Antibody variants against the transcriptional repressor SdpR

Our target is the bacterial transcriptional repressor SdpR: MNMDNDLIFKALADKSRRTLLDALCARNGQNLNELCEHLSMSRQAVMKHLHILEDANLVVVHWEGREKLHYLNPVPLQETFGRWIAKYERNRLLALDNLKNILEHDKSSSSPKKRK

We start from this antibody Fv, with its heavy chain (HC) and light chain (LC) each numbered sequentially: VH: QVQLVESGGGVVRPGRSLRLSCAASGFTLSDYSMNWVRQAPGKGLEWVAYIGIISGRKYYRDSVKGRFTISRDDSKNTLYLQMNSLRTEDTAVYYCARSQKVKGRNEYPQSVMDVWGLGTTVTVSS VL: DIVMTQSPLSLSVTPGEPASISCRSSQSLVNDYGYTLLDWYLQKPGHSPQLLIYLASNRASGVPDRFSGSGSGTEYTLKISRVEAEDVGVYYCMQDLPNSRTFGQGTKLEIK

Backbone model:
Amino acid sequence: MNMDNDLIFKALADKSRRTLLDALCARNGQNLNELCEHLSMSRQAVMKHLHILEDANLVVVHWEGREKLHYLNPVPLQETFGRWIAKYERNRLLALDNLKNILEHDKSSSSPKKRK
Amino acid sequence: QVQLVESGGGVVRPGRSLRLSCAASGFTLSDYSMNWVRQAPGKGLEWVAYIGIISGRKYYRDSVKGRFTISRDDSKNTLYLQMNSLRTEDTAVYYCARSQKVKGRNEYPQSVMDVWGLGTTVTVSS
Amino acid sequence: DIVMTQSPLSLSVTPGEPASISCRSSQSLVNDYGYTLLDWYLQKPGHSPQLLIYLASNRASGVPDRFSGSGSGTEYTLKISRVEAEDVGVYYCMQDLPNSRTFGQGTKLEIK
């Protein structure tokens, strides 16, 4: 089950959707009325934003009775940003290792015979 | 066999308290949302309280809010209704009822009271 | 609170004849997701209530197909195509919007 990274980034690129995610982070399991309290827009607009978050798998829903409850799903965030952060950390370590090698090579680069 | 059996009803004076119990058998109480519904003598049905599963949410009719508390003990497979500050208008047969998700996926919104107990009678009189 | 009004409050029917019970709500019972939150219950004499119809028109398990529900918005109807002796009792409509539930007054069905 692979997530589309573009779908995750597009979902996060809206201030209203980030506000909804922050609200669920603070208190999970909110219904539409409670989520609407965090935004100044129509109920239909909030429902549209929630649908986009559900499609990105950043929000999962559970029906309890006739109430649709929304829950933050952090897994796509961890997978997407975790891979990105790990890539930067490896590049930083490689860059530091390259700098170390350059400095050590400069100290000995005046003698080709030391090459080996 | 699926069953709900209420107990704890009785005759009490206004201002007193009672605790109703609803023992579930044949199913695991913690898998279901639960309700209390009452019926005054010669009158219709009146919903009283609800308790959810995952959310833990509790809802009450306005006339009992602040006086009644719905709860459950999953280890005893039992639902409770704590009734404080009882009034004569609380006189009724009290039913517990199991809400079952109507067949479908988790996204299906329907939950109906499909299993009811036999009721326990509460009489509040001076 | 949502007021649920049933009509008639009492009904006397010859076996084999049809019966119809109306339920009106003080506001629409259609939720934000397009579902109509109206259920019908039957309480037979001396028994606890039992579910007949959910979401306005769906028969519960084990309910005969002579029972049917219809309606939307604020107006709802329960029909029995051919009344049988076992159908005697009090019929209730109930709204089940989030946070509260309200029953109608009940319609008593009797056999002539």

Every structure and binding effect here is predicted by computer, and none has been measured at the bench.

Let's begin with HC Y59I/P109Y. In the starting design, our first parent, HC Y59 hydrogen-bonds to target E67, and HC P109 rests against target W63. The modelled interface deteriorates sharply. The mutant cannot be placed reliably on the target, so we have no new contacts to inspect. Isoleucine lacks the tyrosine's hydroxyl, and replacing proline may loosen CDR-H3. Either could be responsible.

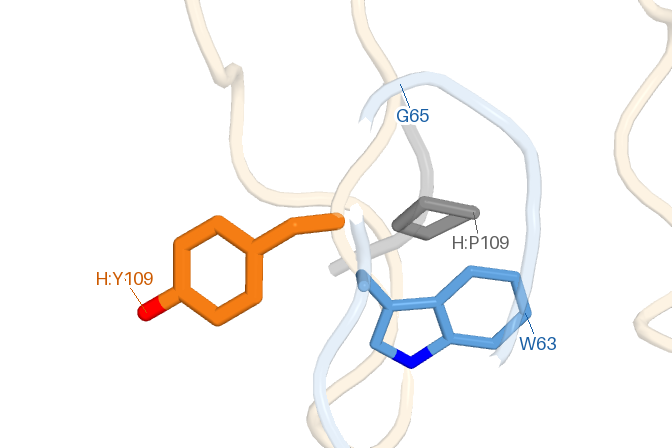
HC P109Y laid onto the parent's pose, with the old side chain in gray, the new one in orange, and target W63 and G65 in blue. Here and below, any dashes link polar atoms that lie close in one sampled model; only those that persist from model to model count as bonds in the text.

Next is HC G52H with LC P98D. The glycine just grazes target E64, while the proline brushes target R66 and E67. Here the modelled interface deteriorates, and the binding position is again uncertain. Histidine may crowd CDR-H2, or aspartate may repel target E67, but we cannot separate the two.

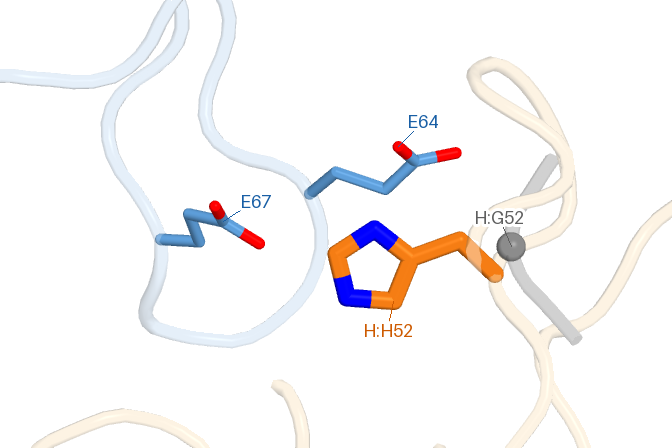
HC G52H beside target E64 and E67.

Now take LC Y33V/P98Y. LC Y33, in CDR-L1, lies against target M47, W63 and K68, and LC P98 is that same lightly engaged proline. The result is a large deterioration of the modelled interface, with no dependable arrangement of the complex. Valine is probably too short to span the surface the ring covers, and a tyrosine may be too bulky for the proline's place.

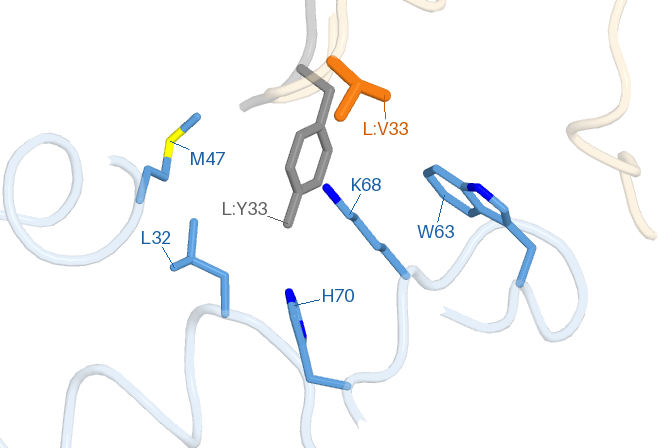
LC Y33V among target L32, M47, W63, K68 and H70.

HC Y108D is a single edit in CDR-H3, at a tyrosine that hardly reaches target W63. The modelled interface improves, and this mutant becomes the parent. The aspartate now sits against target W63, as does HC Q110. HC S111 gains a backbone hydrogen bond with target R66, and HC Y59 settles against target E67. Aspartate is no obvious partner for tryptophan, so the likelier explanation is that a smaller residue lets the whole loop seat more closely.

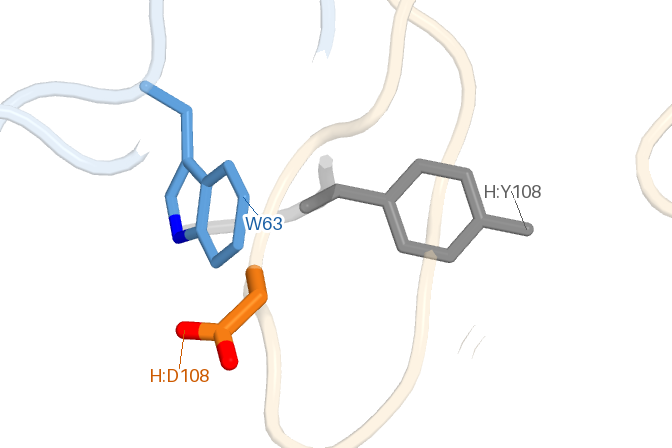
HC Y108D next to target W63.

What about HC R57E? This CDR-H2 arginine forms salt bridges with target E34 and E67 and hydrogen-bonds to the backbone of target G29, although it also lies near the positive target R27. With the charge reversed, the modelled interface deteriorates severely, and no trustworthy binding position emerges. Glutamate would face two acidic residues, which presumably outweighs any attraction to target R27.

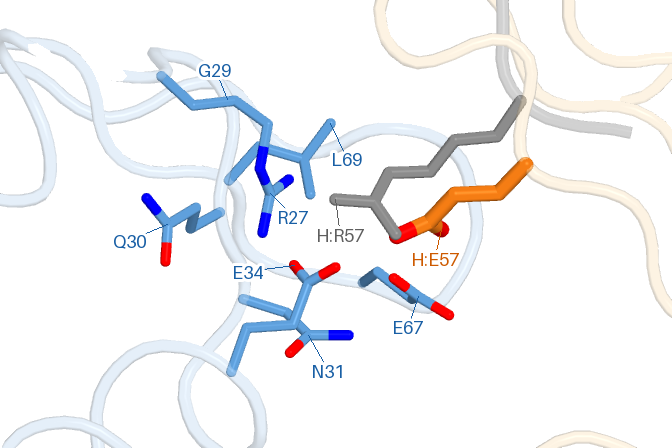
HC R57E with target R27, G29, E34, E67 and their neighbours.

In LC D39E/L55T, both edits lie by target R66, which makes a salt bridge with the aspartate and only skims the leucine. The modelled interface deteriorates. Neither new residue keeps a consistent contact. HC Q110 and LC Y35 also come away from target W63, and HC S111 loses its bond to target R66. Glutamate preserves the charge, so the salt bridge may depend on side-chain length, though the threonine could share the blame.

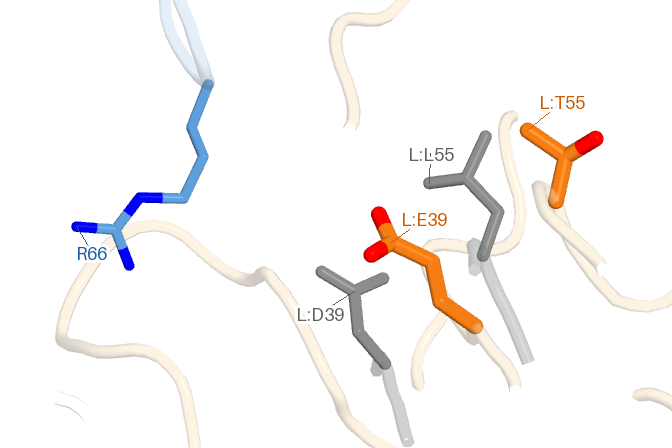
LC D39E/L55T around target R66.

We turn to HC S55V with LC D96Y. The serine holds target E64 through hydrogen bonding, partly involving backbone, and the aspartate lies against target R66 and pairs with its charge. Together these edits make the modelled interface deteriorate. The complex is too uncertain to read contacts from. Valine gives up a hydroxyl and tyrosine gives up a charge, and this mutant alone cannot tell us which matters.

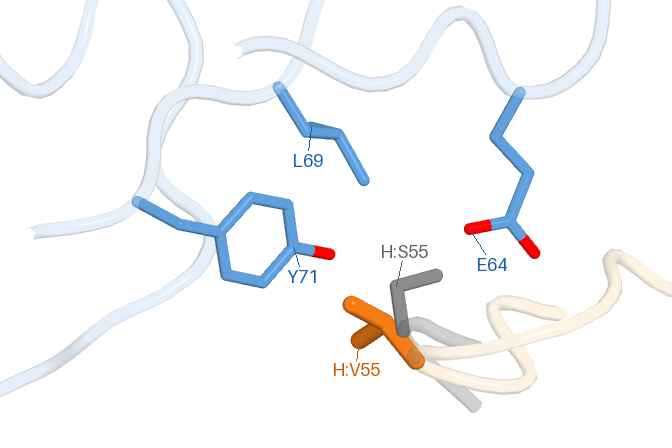
HC S55V near target E64, L69 and Y71.

HC G52R/I53H changes adjacent CDR-H2 residues. The glycine has only a glancing contact with target E64, while the isoleucine makes a backbone hydrogen bond to it. We see the modelled interface deteriorate. The arginine does reach target E64 and E67, forming a salt bridge with the latter, and other binder residues add packing at target E64 and R66. But the histidine loses the backbone bond, and HC Y59 no longer leans on target E67. Those losses may count for more than the additions.

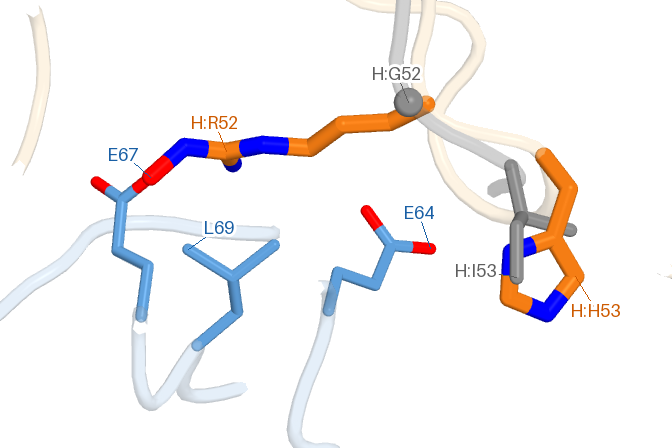
HC G52R/I53H with target E64, E67 and L69.

Consider HC S111T with LC D96Y. The serine sits against target G65 and has its backbone bond with target R66, the arginine that the aspartate pairs with. The modelled interface is essentially unchanged, so we keep the parent. Threonine preserves the serine's contacts, and tyrosine still lies against target R66 without the salt bridge. HC D108 leaves target W63, but HC E107 gains a backbone bond there and LC L55 meets target R66. This salt bridge looks dispensable, which casts suspicion on HC S55V in the earlier pairing.

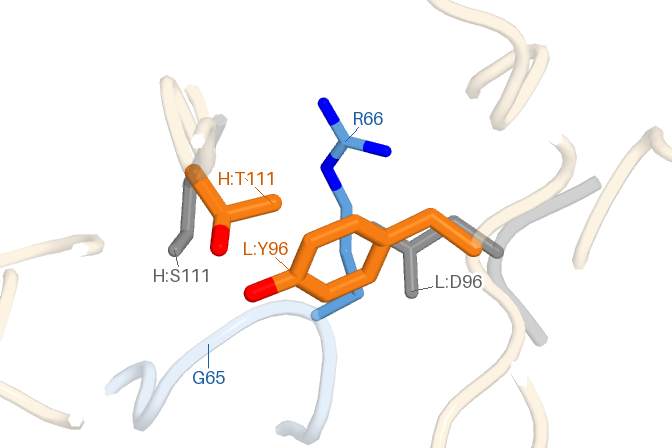
HC S111T and LC D96Y beside target G65 and R66.

Now we combine HC Q110L with LC P98G. In the parent, the glutamine rests on target W63 and the proline on target E67. The modelled interface improves greatly, and both edits go forward. Leucine touches both target W63 and R66, glycine makes no lasting contact, and HC S111 adds a backbone-to-backbone hydrogen bond with target G65. Leucine plausibly suits the tryptophan ring and the arginine's hydrocarbon stem. Glycine may give CDR-L3 room that aspartate and tyrosine do not, but neither edit is tested alone.

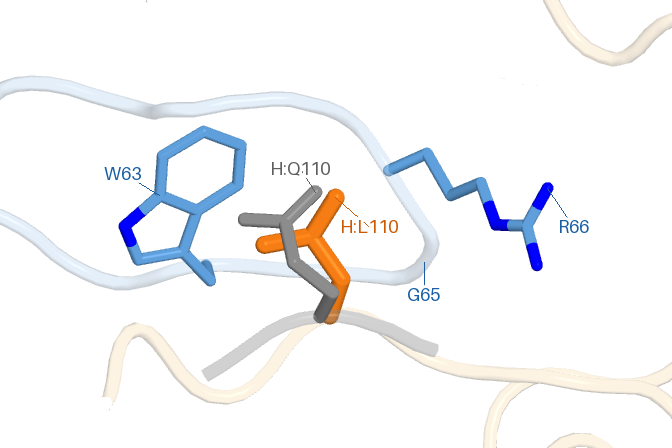
HC Q110L with target W63, G65 and R66.

Next comes HC I53D/G104V. The isoleucine now packs against target E64 as well as making its backbone bond, and the CDR-H3 glycine has no regular partner on the target. Our modelled interface improves, giving us a new parent. Aspartate keeps both contacts and adds a hydrogen bond to target H62, while valine stays unengaged. That bond may outweigh the repulsion from nearby target E64, although an indirect effect of valine on the loop remains possible.

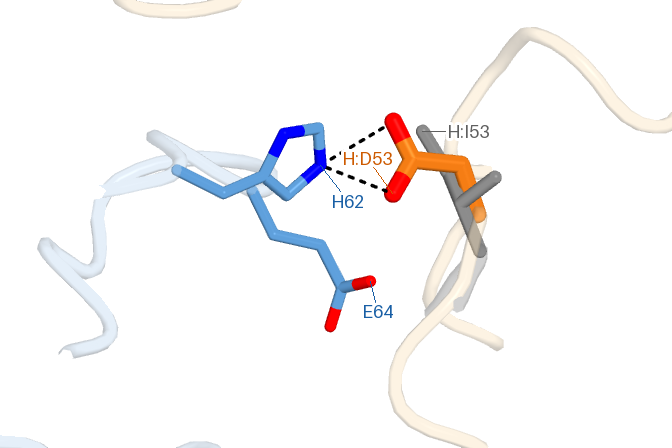
HC I53D beside target H62 and E64.

In LC D32S/L97D, the original aspartate touches target L32 and M47 and forms a salt bridge with target R43, while the leucine scarcely meets target R66. The modelled interface holds about level, and the parent stays. Serine retains only the contact with target M47, and the new aspartate remains marginal. LC L37 leaves target R66, while HC S33 gains a hydrogen bond to the backbone of target G65. Either the bridge to target R43 matters little or its loss is offset.

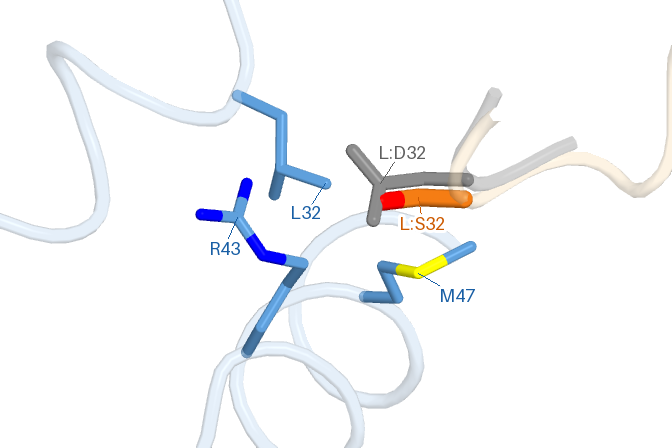
LC D32S with target L32, R43 and M47.

HC V112W enlarges a CDR-H3 residue that only brushes target R66. The modelled interface deteriorates markedly. Tryptophan does lie against that arginine, and LC D96 regains a salt bridge to it that the current parent lacks. Over in CDR-H2, however, HC D53 loses its packing with target E64, and HC R57 with target L69. The large ring may be nudging the target out of its seat.

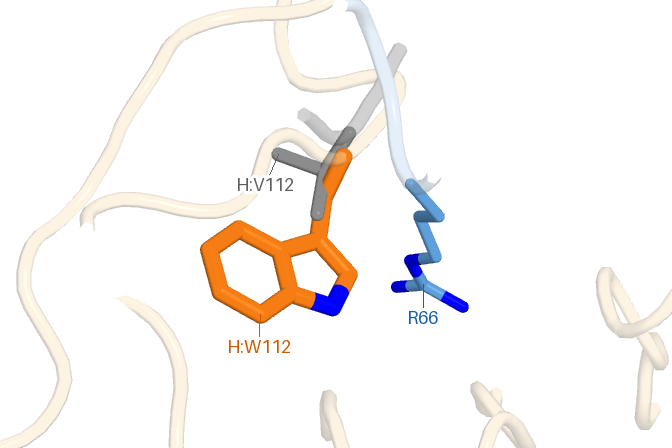
HC V112W next to target R66.

Take HC D108K with LC L37I, where the aspartate contacts target W63 and the leucine contacts target R66. A steep deterioration of the modelled interface follows. Isoleucine keeps its contact, but lysine hardly reaches target W63, and LC Y35 loses that residue. HC K101 gains packing there and LC D96 bridges to target R66, evidently without compensating. A long, positive residue may seat the loop poorly, though the branching of isoleucine could also contribute.

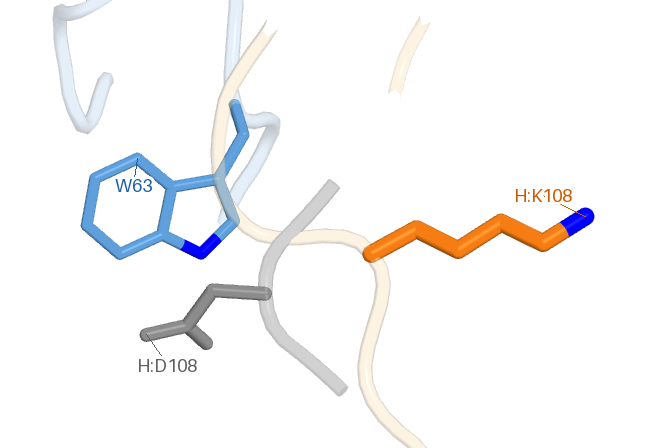
HC D108K beside target W63.

LC L38K puts a charge at a CDR-L1 position with only a faint contact to target R66. The modelled interface comes out much the same, and the edit is not kept. Lysine is just as peripheral, which may be why it is tolerated. HC R57 loses its salt bridge to target E67, and the contacts do not explain why that costs so little.

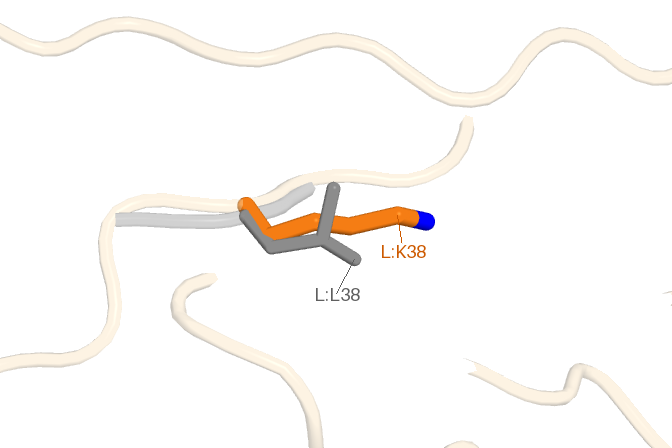
LC L38K, with no target residue near enough to be drawn.

The best design overall therefore carries HC I53D/G104V/Y108D/Q110L and LC P98G. Its modelled interface is greatly improved over the start and is predicted with confidence.

Here is its sequence: VH: QVQLVESGGGVVRPGRSLRLSCAASGFTLSDYSMNWVRQAPGKGLEWVAYIGDISGRKYYRDSVKGRFTISRDDSKNTLYLQMNSLRTEDTAVYYCARSQKVKVRNEDPLSVMDVWGLGTTVTVSS VL: DIVMTQSPLSLSVTPGEPASISCRSSQSLVNDYGYTLLDWYLQKPGHSPQLLIYLASNRASGVPDRFSGSGSGTEYTLKISRVEAEDVGVYYCMQDLGNSRTFGQGTKLEIK

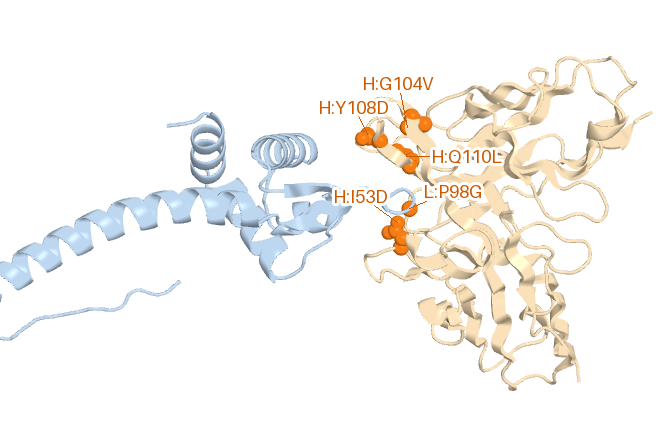
The whole final complex, with the target in pale blue, the binder in pale orange, and side chains that differ from the start as orange spheres.

So what does SdpR want from a binder? The predictions favor a close fit along its stretch from H62 to E67. In CDR-H2, that means an aspartate at HC 53 bonding to target H62, backbone bonds from HC 53 through 55 to target E64, and hydroxyls at HC 55 and 59 for target E64 and E67. The positive HC R57 belongs by target E34 and E67.

Around target W63, G65 and R66, they favor a compact aspartate at HC 108, proline at HC 109, a hydrophobic leucine at HC 110 and a small hydroxyl residue at HC 111. The light chain supplies aromatic LC Y33 and Y35 for target W63, and LC L37 and the short, acidic LC D39 for target R66. Glycine appears to suit LC 98. Many of these preferences rest on paired edits, so we should hold them loosely.

The clearest things to avoid are a negative charge at HC 57 and a bulky ring at HC 112, with weaker evidence against large residues at HC 52 and lysine at HC 108. An added salt bridge does not guarantee stronger predicted binding, especially when the surrounding loops give up contacts along the way.